# Minibinder design against an ASCH domain-containing protein from Methanocella paludicola

Target sequence: MLRAIGMVDESVEKMWKDYLKSAGVSSATYTAWQFGRTPEVADELAALVIEGRKRATTGLAFEYELEGEPLPKKGDLSIVLGGDGRARCIIRTTSVRIMPFGDVPEEFAWKEGEDDRSLRSWREVHERVFTLDCESIGRKFGPDMQVVCEEFEVVFQ

Starting minibinder: QARFRFSNASTRAMYRLAKQLKEEGYEFTSEIWRRFIREVDASGDDNLTEEELMEILLRIIEEDNR

Computed backbone of the complex, before any changes:
């Protein structure tokens, strides 16, 4: 057991400590994560978040179950990581709605802030990504599948 | 081309596991995170369990400590 070694990701720990000081909060929890799977996508999407363009994100509901990850909830604080694994900003979840993919409204696609921000583009990209996710477990993606629609705001950089 | 994006749940779960090890005293750095993401992506297996993810992460940490 490596009980005495406290080596940590300094950027994440530093940003969190700085945030707690700025907010006057002594007891809060956070998680951290990156958007996308490549360093380039992670950097691109983090930049969109920081500039205020990307204010939402979408995931398949069953993937939270598969990963043993709790569903997000309003008030959750997340440190957004760049492609280098370093902290880029802190976001607070402001809304979580679970609905069929086919019911996701144009207003949400705009808030997600990617590509041209249209519902058409949003559907094309997410159908492609979610189809691949479903195929990996032997399922077919369809518009009736539940998605987790998260909205958020930047609270610290 | 087909695997350009992890799910939101996946990278959250990966960090939760890393934070768990950090709290147990394991060394965790930005470079270990990059390796973890890269190895999971390269595996081509989008169905890795929490246990399999932990095995990968522990191996990376142990290699870094050599």
């Amino acid at each position: 057991m490596l009980r005495a070694i406290g080596m940590v990701d300094e950027s994440v720990e530093k940003m969190w400590k700085d945030y707690l000081k700025s907010a006057g909060v002594s007891s809060a929890t956070y998680t951290a994560w990156q958007f996308g799977r490549t360093p380039e996508v992670a950097d691109e999407l983090a930049a969109l978040v920081i500039e205020g363009r990307k204010r939402a994100t979408t995931g398949l509901a069953f993937e939270y179950e598969l990963e043993g990850e709790p569903l997000p909830k309003k008030g959750d604080l997340s440190i957004v990581l760049g492609g280098d694994g370093r902290a880029r900003c802190i976001i607070r979840t402001t809304s979580v709605r679970i609905m069929p993919f086919g019911d996701v409204p144009e207003e949400f696609a705009w808030k997600e802030g990617e590509d041209d921000r249209s519902l058409r583009s949003w559907r094309e990209v997410h159908e492609r990504v979610f189809t691949l996710d479903c195929e990996s477990i032997g399922r077919k993606f369809g518009p009736d599948m539940q998605v987790v629609c998260e909205e958020f705001e930047v609270v610290f950089q | 081309q087909a695997r350009f994006r992890f799910s939101n749940a996946s990278t959250r779960a990966m960090y939760r596991l890393a934070k768990q090890l950090k709290e147990e005293g394991y060394e965790f750095t930005s470079e270990i995170w990059r390796r973890f993401i890269r190895e999971v992506d390269a595996s081509g297996d989008d169905n890795l369990t929490e246990e399999e993810l932990m095995e990968i992460l522990l191996r990376i940490i142990e290699e870094d400590n050599r």

All structures and binding effects described here are computed, and none is measured.

## Round 1: S7E, E24G, F28M, N47L

In the starting design, the first baseline, loop residue S7 rests against target E63, F28 grazes target M7, V8 and D9, and N47 hydrogen-bonds to the target's S136 backbone. Helix 1 residue E24 has no steady partner. The variant is predicted to lose affinity and is dropped. It has no reliable pose, though repulsion between the new glutamate and target E63 is a plausible contributor.

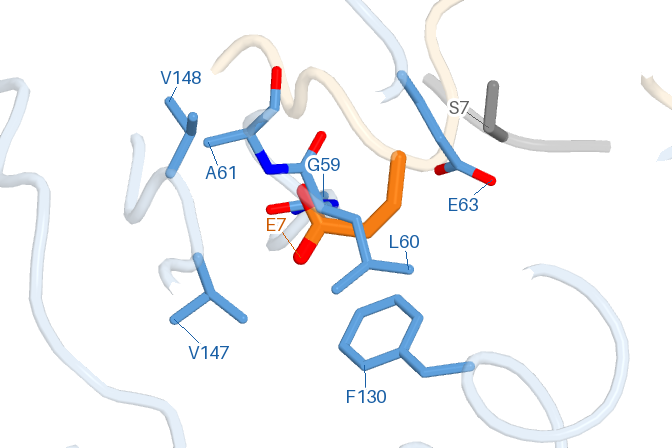
S7E overlaid on the baseline pose near target E63 and F130, with the old side chain gray, the new one orange and target residues blue. Only one of the repeated predictions is pictured each time, with dashes for its possible hydrogen bonds; the text follows the consensus of the predictions, so the two can differ.

## Round 2: R5Y

Binder loop residue R5 only brushes target R37 and V129. Applied to the baseline, R5Y disfavors binding in the prediction and is set aside. The variant cannot be placed confidently, leaving no contacts to explain why.

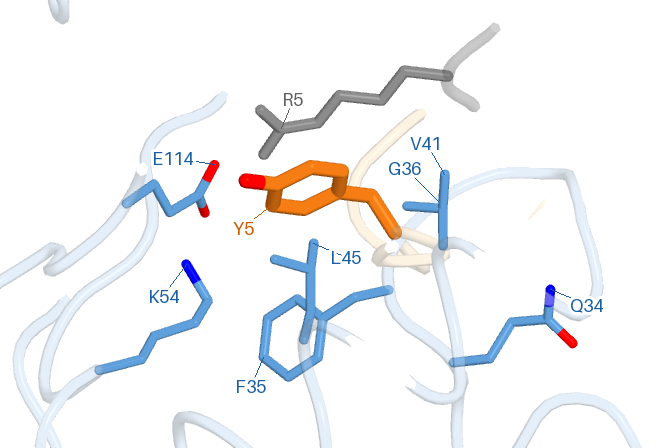
R5Y overlaid on the baseline pose near target V41, L45 and E114.

## Round 3: S30Q

Binder S30, in helix 2, lies against target G85. For predicted binding, S30Q is harmful, so serine stays. The pose is uncertain, but glutamine may be too long to sit so near the target's loop backbone.

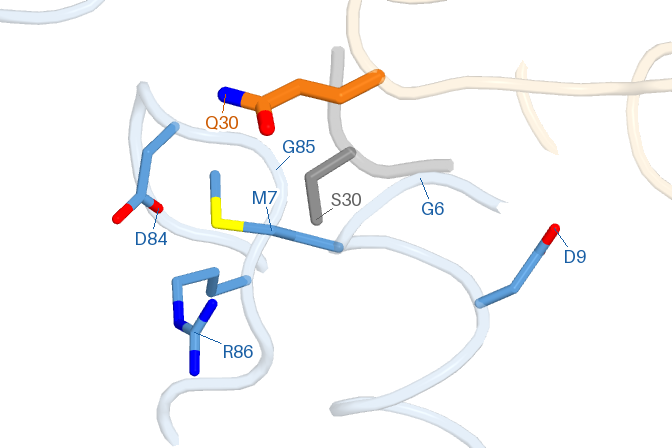
S30Q near target D84, G85 and R86.

## Round 4: F4W

Binder loop residue F4 contacts target V129. All told, the F4W variant is expected to bind more weakly and is discarded. No dependable pose emerges; the larger ring may fit poorly.

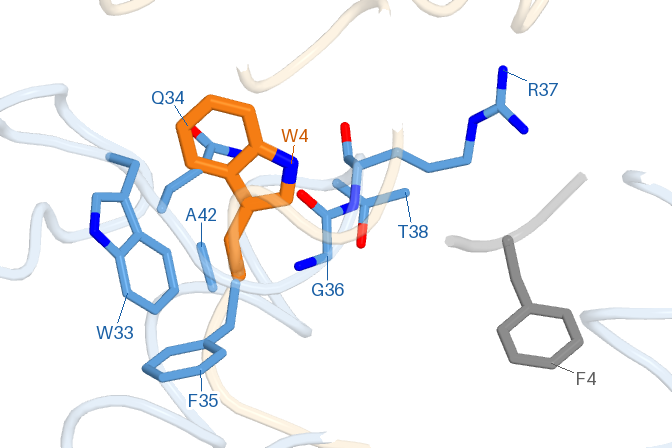
F4W overlaid on the baseline pose near target Q34, G36 and R37.

## Round 5: F6L, K19R, E27K, I37M

Binder loop residues F6 and E27 touch target R37 and M7, respectively. K19 in helix 1 skims target Y30, and I37 in helix 2 meets target Q34. The set amounts to a predicted downgrade, and the baseline stands. With an unresolved pose, no single swap can be blamed.

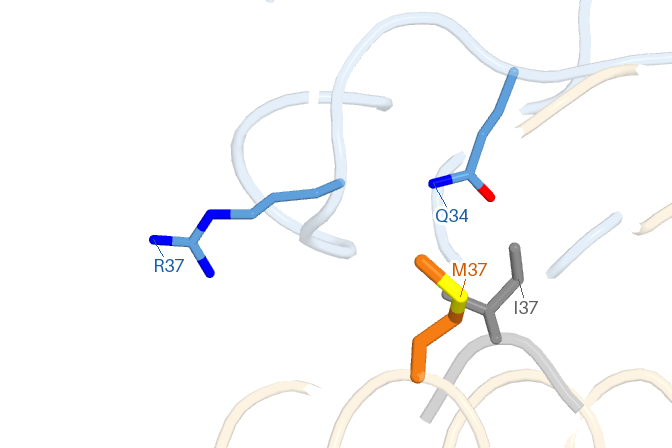
I37M near target Q34 and R37.

## Round 6: F4R, R5Y, I37L

Binder F4 contacts target V129, R5 brushes target R37 and V129, and I37 meets target Q34. The variant is predicted to gain affinity and becomes the baseline.

Binder R4 forms a salt bridge with target E44, touches V41 and pairs backbones with R37. Y5 takes over the contact with target V129, adds L45 and V125, and hydrogen-bonds to E114. L37 extends its reach to target P39 and G83. The loop's charge and ring have traded places, plausibly matching each to a suitable surface. Since R5Y alone fares worse, any benefit from it seems to require the accompanying swaps.

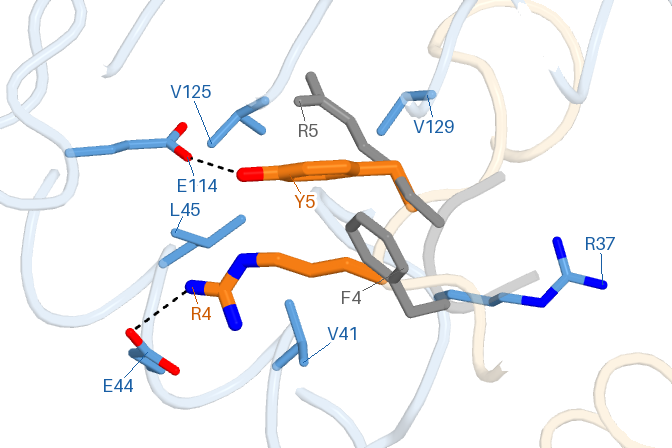
R5Y and F4R among target R37, E44, E114 and V129.

## Round 7: F6L, T11A, L37A, D64E

Binder F6 lies against target R37, T11 in helix 1 hydrogen-bonds to the target's Q34 backbone, and L37 contacts target Q34, P39 and G83. D64, in helix 3, has no lasting contact. Applied to the baseline, the set is predicted to be binding-neutral and is not adopted.

L6 retains target R37, A11 touches target W33, A37 keeps only target P39, and E64 stays unengaged. A new salt bridge from binder K19 to target E13 may help offset the lost contacts.

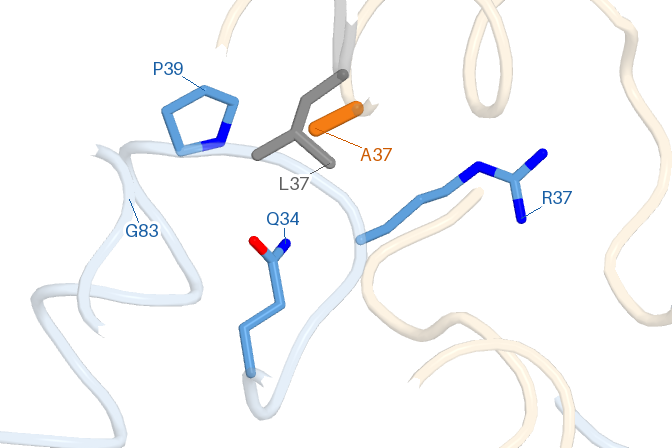
L37A near target Q34, P39 and G83.

## Round 8: F6M

The ring of binder F6 rests on target R37. For binding, F6M is computed to be beneficial, and it joins the baseline.

M6 keeps the same partner, while binder Y15 and W33 gain hydrogen bonds to target D9 and Q34, respectively. Flexible methionine may let the helices settle better, although the local contact does not explain the gain.

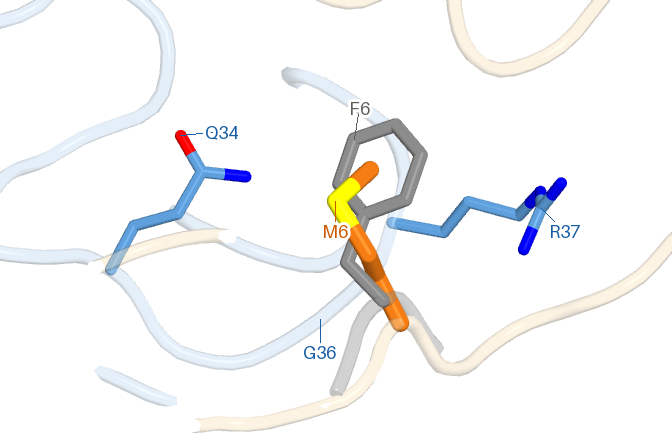
F6M near target Q34, G36 and R37.

## Round 9: T11K, R12V, E50N

Binder T11 hydrogen-bonds to the target's Q34 backbone. Neighboring R12 contacts target W33 and E69, hydrogen-bonds to Y64 and forms a salt bridge with E150. E50, in helix 3, grazes target E67. All told, the variant is predicted to bind far more weakly and is dropped.

No credible pose remains. Valine lacks arginine's reach and charge, making R12V a suspect, though lysine could also crowd position 11.

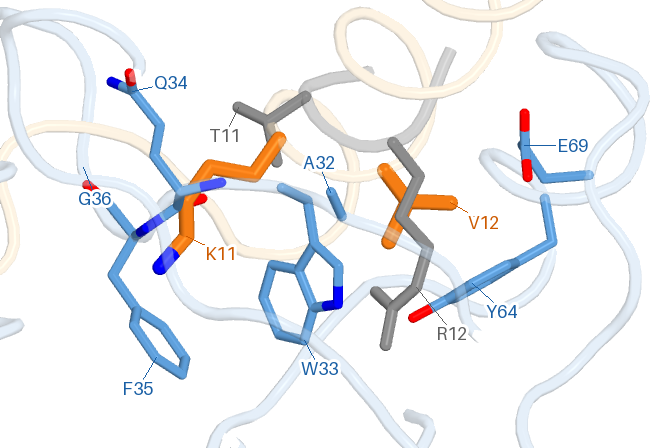
R12V and T11K overlaid on the baseline pose near target W33, Q34, Y64 and E69.

## Round 10: T11A, K22S, F28V, W33Y

Binder T11 bonds to the target's Q34 backbone, K22 in helix 1 pairs with target D9, and loop residue F28 touches target V8. Binder W33, in helix 2, hydrogen-bonds to target Q34 and contacts L81, D84 and G85. Together the swaps are a predicted upgrade, and all enter the baseline.

A11 touches target W33, S22 hydrogen-bonds to target D9, and V28 makes a backbone-to-backbone hydrogen bond with target V8. Y33 keeps the bond to target Q34 and trades L81 for V8. Smaller side chains may allow a closer approach, but no swap is tested separately.

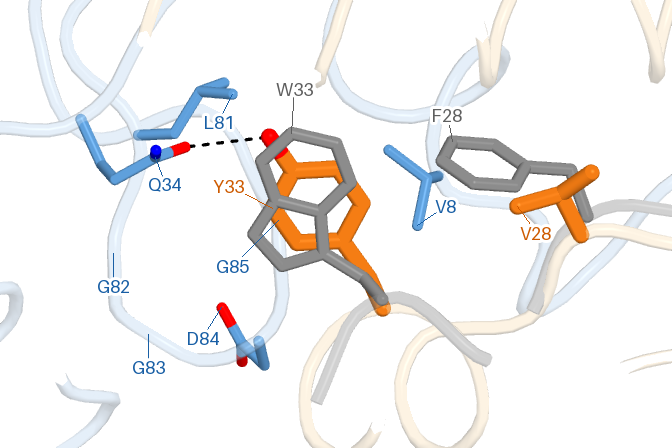
W33Y and F28V near target V8, Q34, D84 and G85.

## Round 11: A2Y, R12I, L37E

Binder A2, in the opening loop, has no steady partner. R12 lies against target W33 and E69, and L37 against target Q34, P39 and G83. The variant is expected to lose much affinity, leaving the baseline unchanged.

Its placement is unreliable. As in round 9, a branched hydrophobic residue replaces R12, suggesting that arginine matters there. Putting glutamate on a largely nonpolar patch could also be costly.

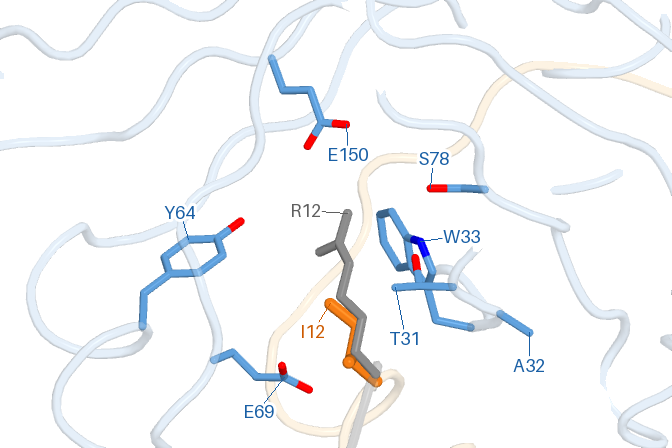
R12I overlaid on the baseline pose near target W33, Y64, E69 and E150.

## Round 12: N8Y, Y15L, K19E, R38K

In binder helix 1, N8 touches target W33, Y15 spans target V8, D9, V12, A32 and L81, and K19 hydrogen-bonds to target Y30. Binder R38, in helix 2, contacts target P39 and pairs with E40. Applied to the baseline, these swaps strongly disfavor predicted binding, and none is kept.

The pose is again undetermined. Leucine may underfill the tyrosine's site, and E19 could be repelled by target D9 and E13, but the effects cannot be separated.

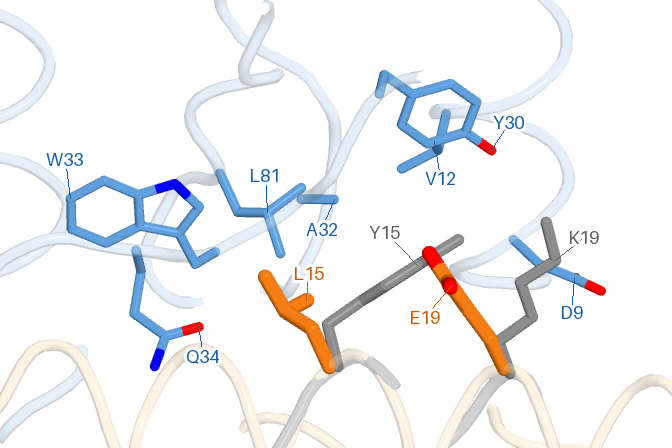
Y15L and K19E overlaid on the baseline pose near target D9, V12, Y30 and L81.

## Round 13: N8R

Binder N8 contacts only target W33. For predicted binding, N8R is beneficial and is carried forward.

R8 lies along target W33, Y64 and E69 and forms a salt bridge with E150. A long cationic side chain suits this mix of aromatic rings and acids, which probably outweighs binder S10's lost hydrogen bonds to target E67.

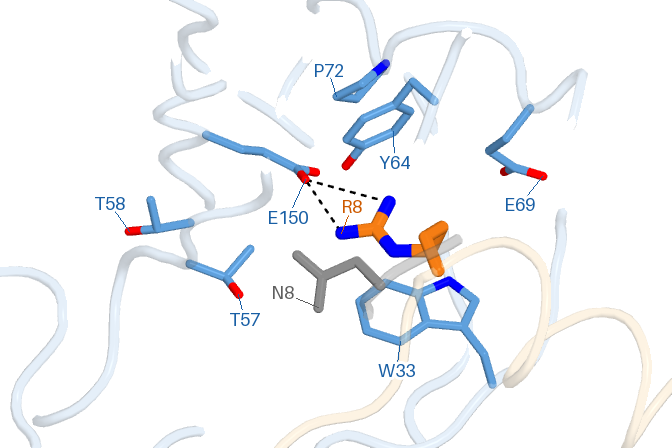
N8R among target W33, Y64, E69 and E150.

## Round 14: N47H

Binder loop residue N47 lightly touches target S136 and I137. All told, the N47H variant is predicted to bind about as well as the baseline, which is retained.

H47 hydrogen-bonds to target E63, D133 and S136, but binder R4 and Y5 lose their backbone bonds to target R37. The gains and losses may cancel.

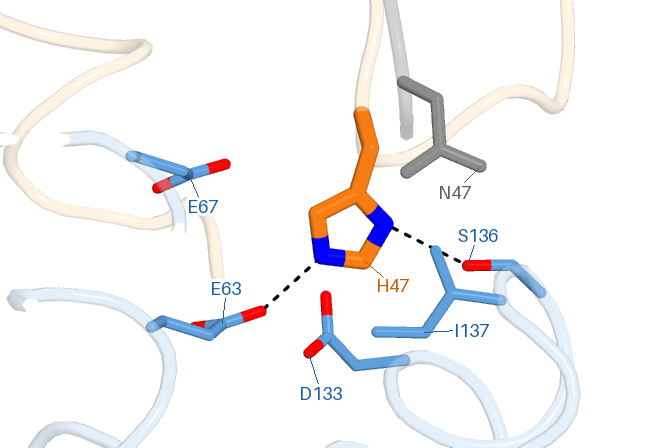
N47H near target E63, D133, S136 and I137.

## Round 15: A9L, D41A, N47H

Binder A9, in helix 1, sits against target E67 and E69. D41, in helix 2, pairs with target R37 and touches T38, while N47 grazes target S136 and I137. The combination is a large predicted downgrade and is discarded.

The binder shifts: L9 meets target L2, H47 brushes target M1, A41 has no steady partner, and R8 leaves target Y64 and E69. Crowding at position 9 or the missing D41 salt bridge could be responsible.

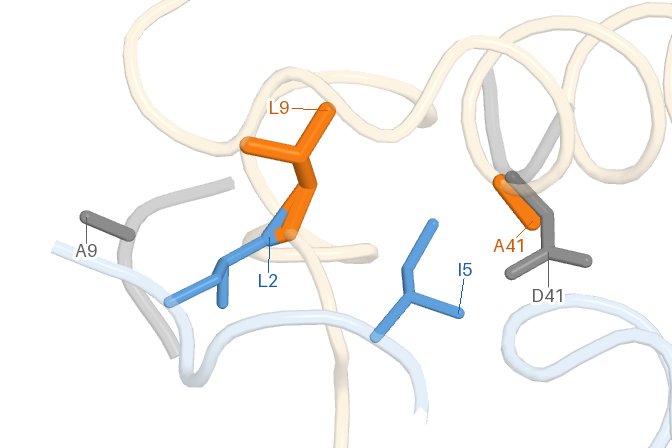
A9L and D41A with the baseline binder overlaid on the variant's pose, near target L2 and I5.

## Round 16: A9L

Binder A9 is tucked against target E67 and E69. The A9L variant is predicted to lose much affinity, so alanine stays.

No trustworthy pose is found. This swap alone could account for a loss like that in round 15, probably because leucine is too bulky for a tight, acidic site.

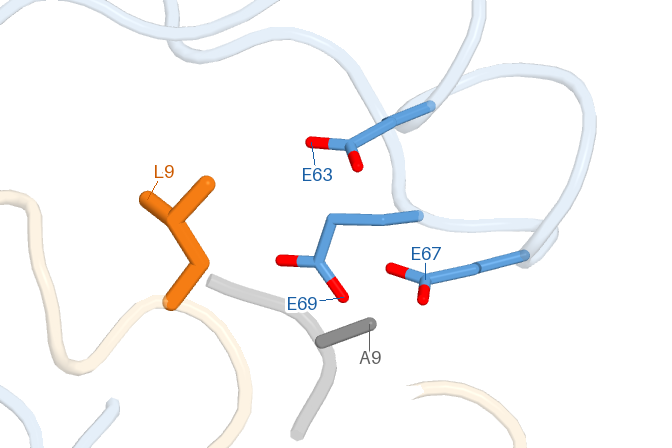
A9L overlaid on the baseline pose near target E63, E67 and E69.

## Round 17: D46P

Binder loop residue D46 forms a salt bridge with target R37 but also sits near the like-charged D133. Applied to the baseline, D46P is computed to be binding-neutral and is not retained.

P46 rests against target S136. Removing an attraction and a repulsion together plausibly leaves little net change.

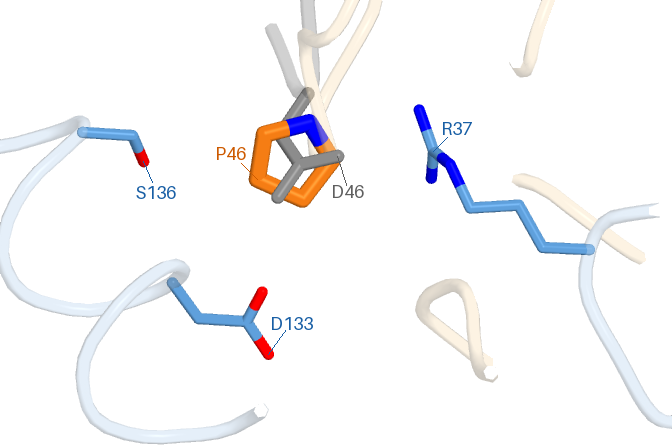
D46P near target R37, D133 and S136.

## Final design and target preferences

The best design, from round 13, carries F4R, R5Y, F6M, N8R, T11A, K22S, F28V, W33Y and I37L. It has a confidently modelled interface and is predicted to bind far better than the start.

Final sequence: QARRYMSRASARAMYRLAKQLSEEGYEVTSEIYRRFLREVDASGDDNLTEEELMEILLRIIEEDNR

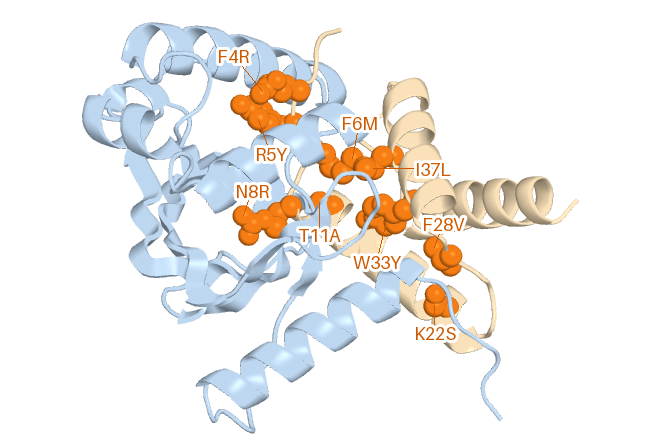
The final complex, with the target pale blue, the binder pale orange and side chains that differ from the start as orange spheres.

In the binder's opening loop, the predictions favor arginine at position 4 for target E44 and E114, together with tyrosine at 5 for target L45, V125 and V129. Both also hold target R37 through backbone hydrogen bonds, and methionine at 6 is preferred to phenylalanine beside it.

In helix 1, they favor arginines at 8 and 12 for the aromatic, acidic patch of target W33, Y64, E69 and E150, with a small residue at 9. Binder Y15 covers the hydrophobic surface around target V8 and L81, and K19 pairs with target E13. Further along, compact S22, V28 and S30 and aromatic Y33 suit the target's V8, D9 and D84 region. Binder L37 rests on target P39, while R38 and D41 complement target E40 and R37.

The predictions argue most directly against leucine at 9 and glutamine at 30, and against tryptophan at 4 or tyrosine at 5 as lone changes to the start. Replacing R12, shrinking Y15 and introducing acids at 7, 19 or 37 also look unfavorable, though these appear only in combinations. The swaps tried alone at 46 and 47 offer no predicted advantage.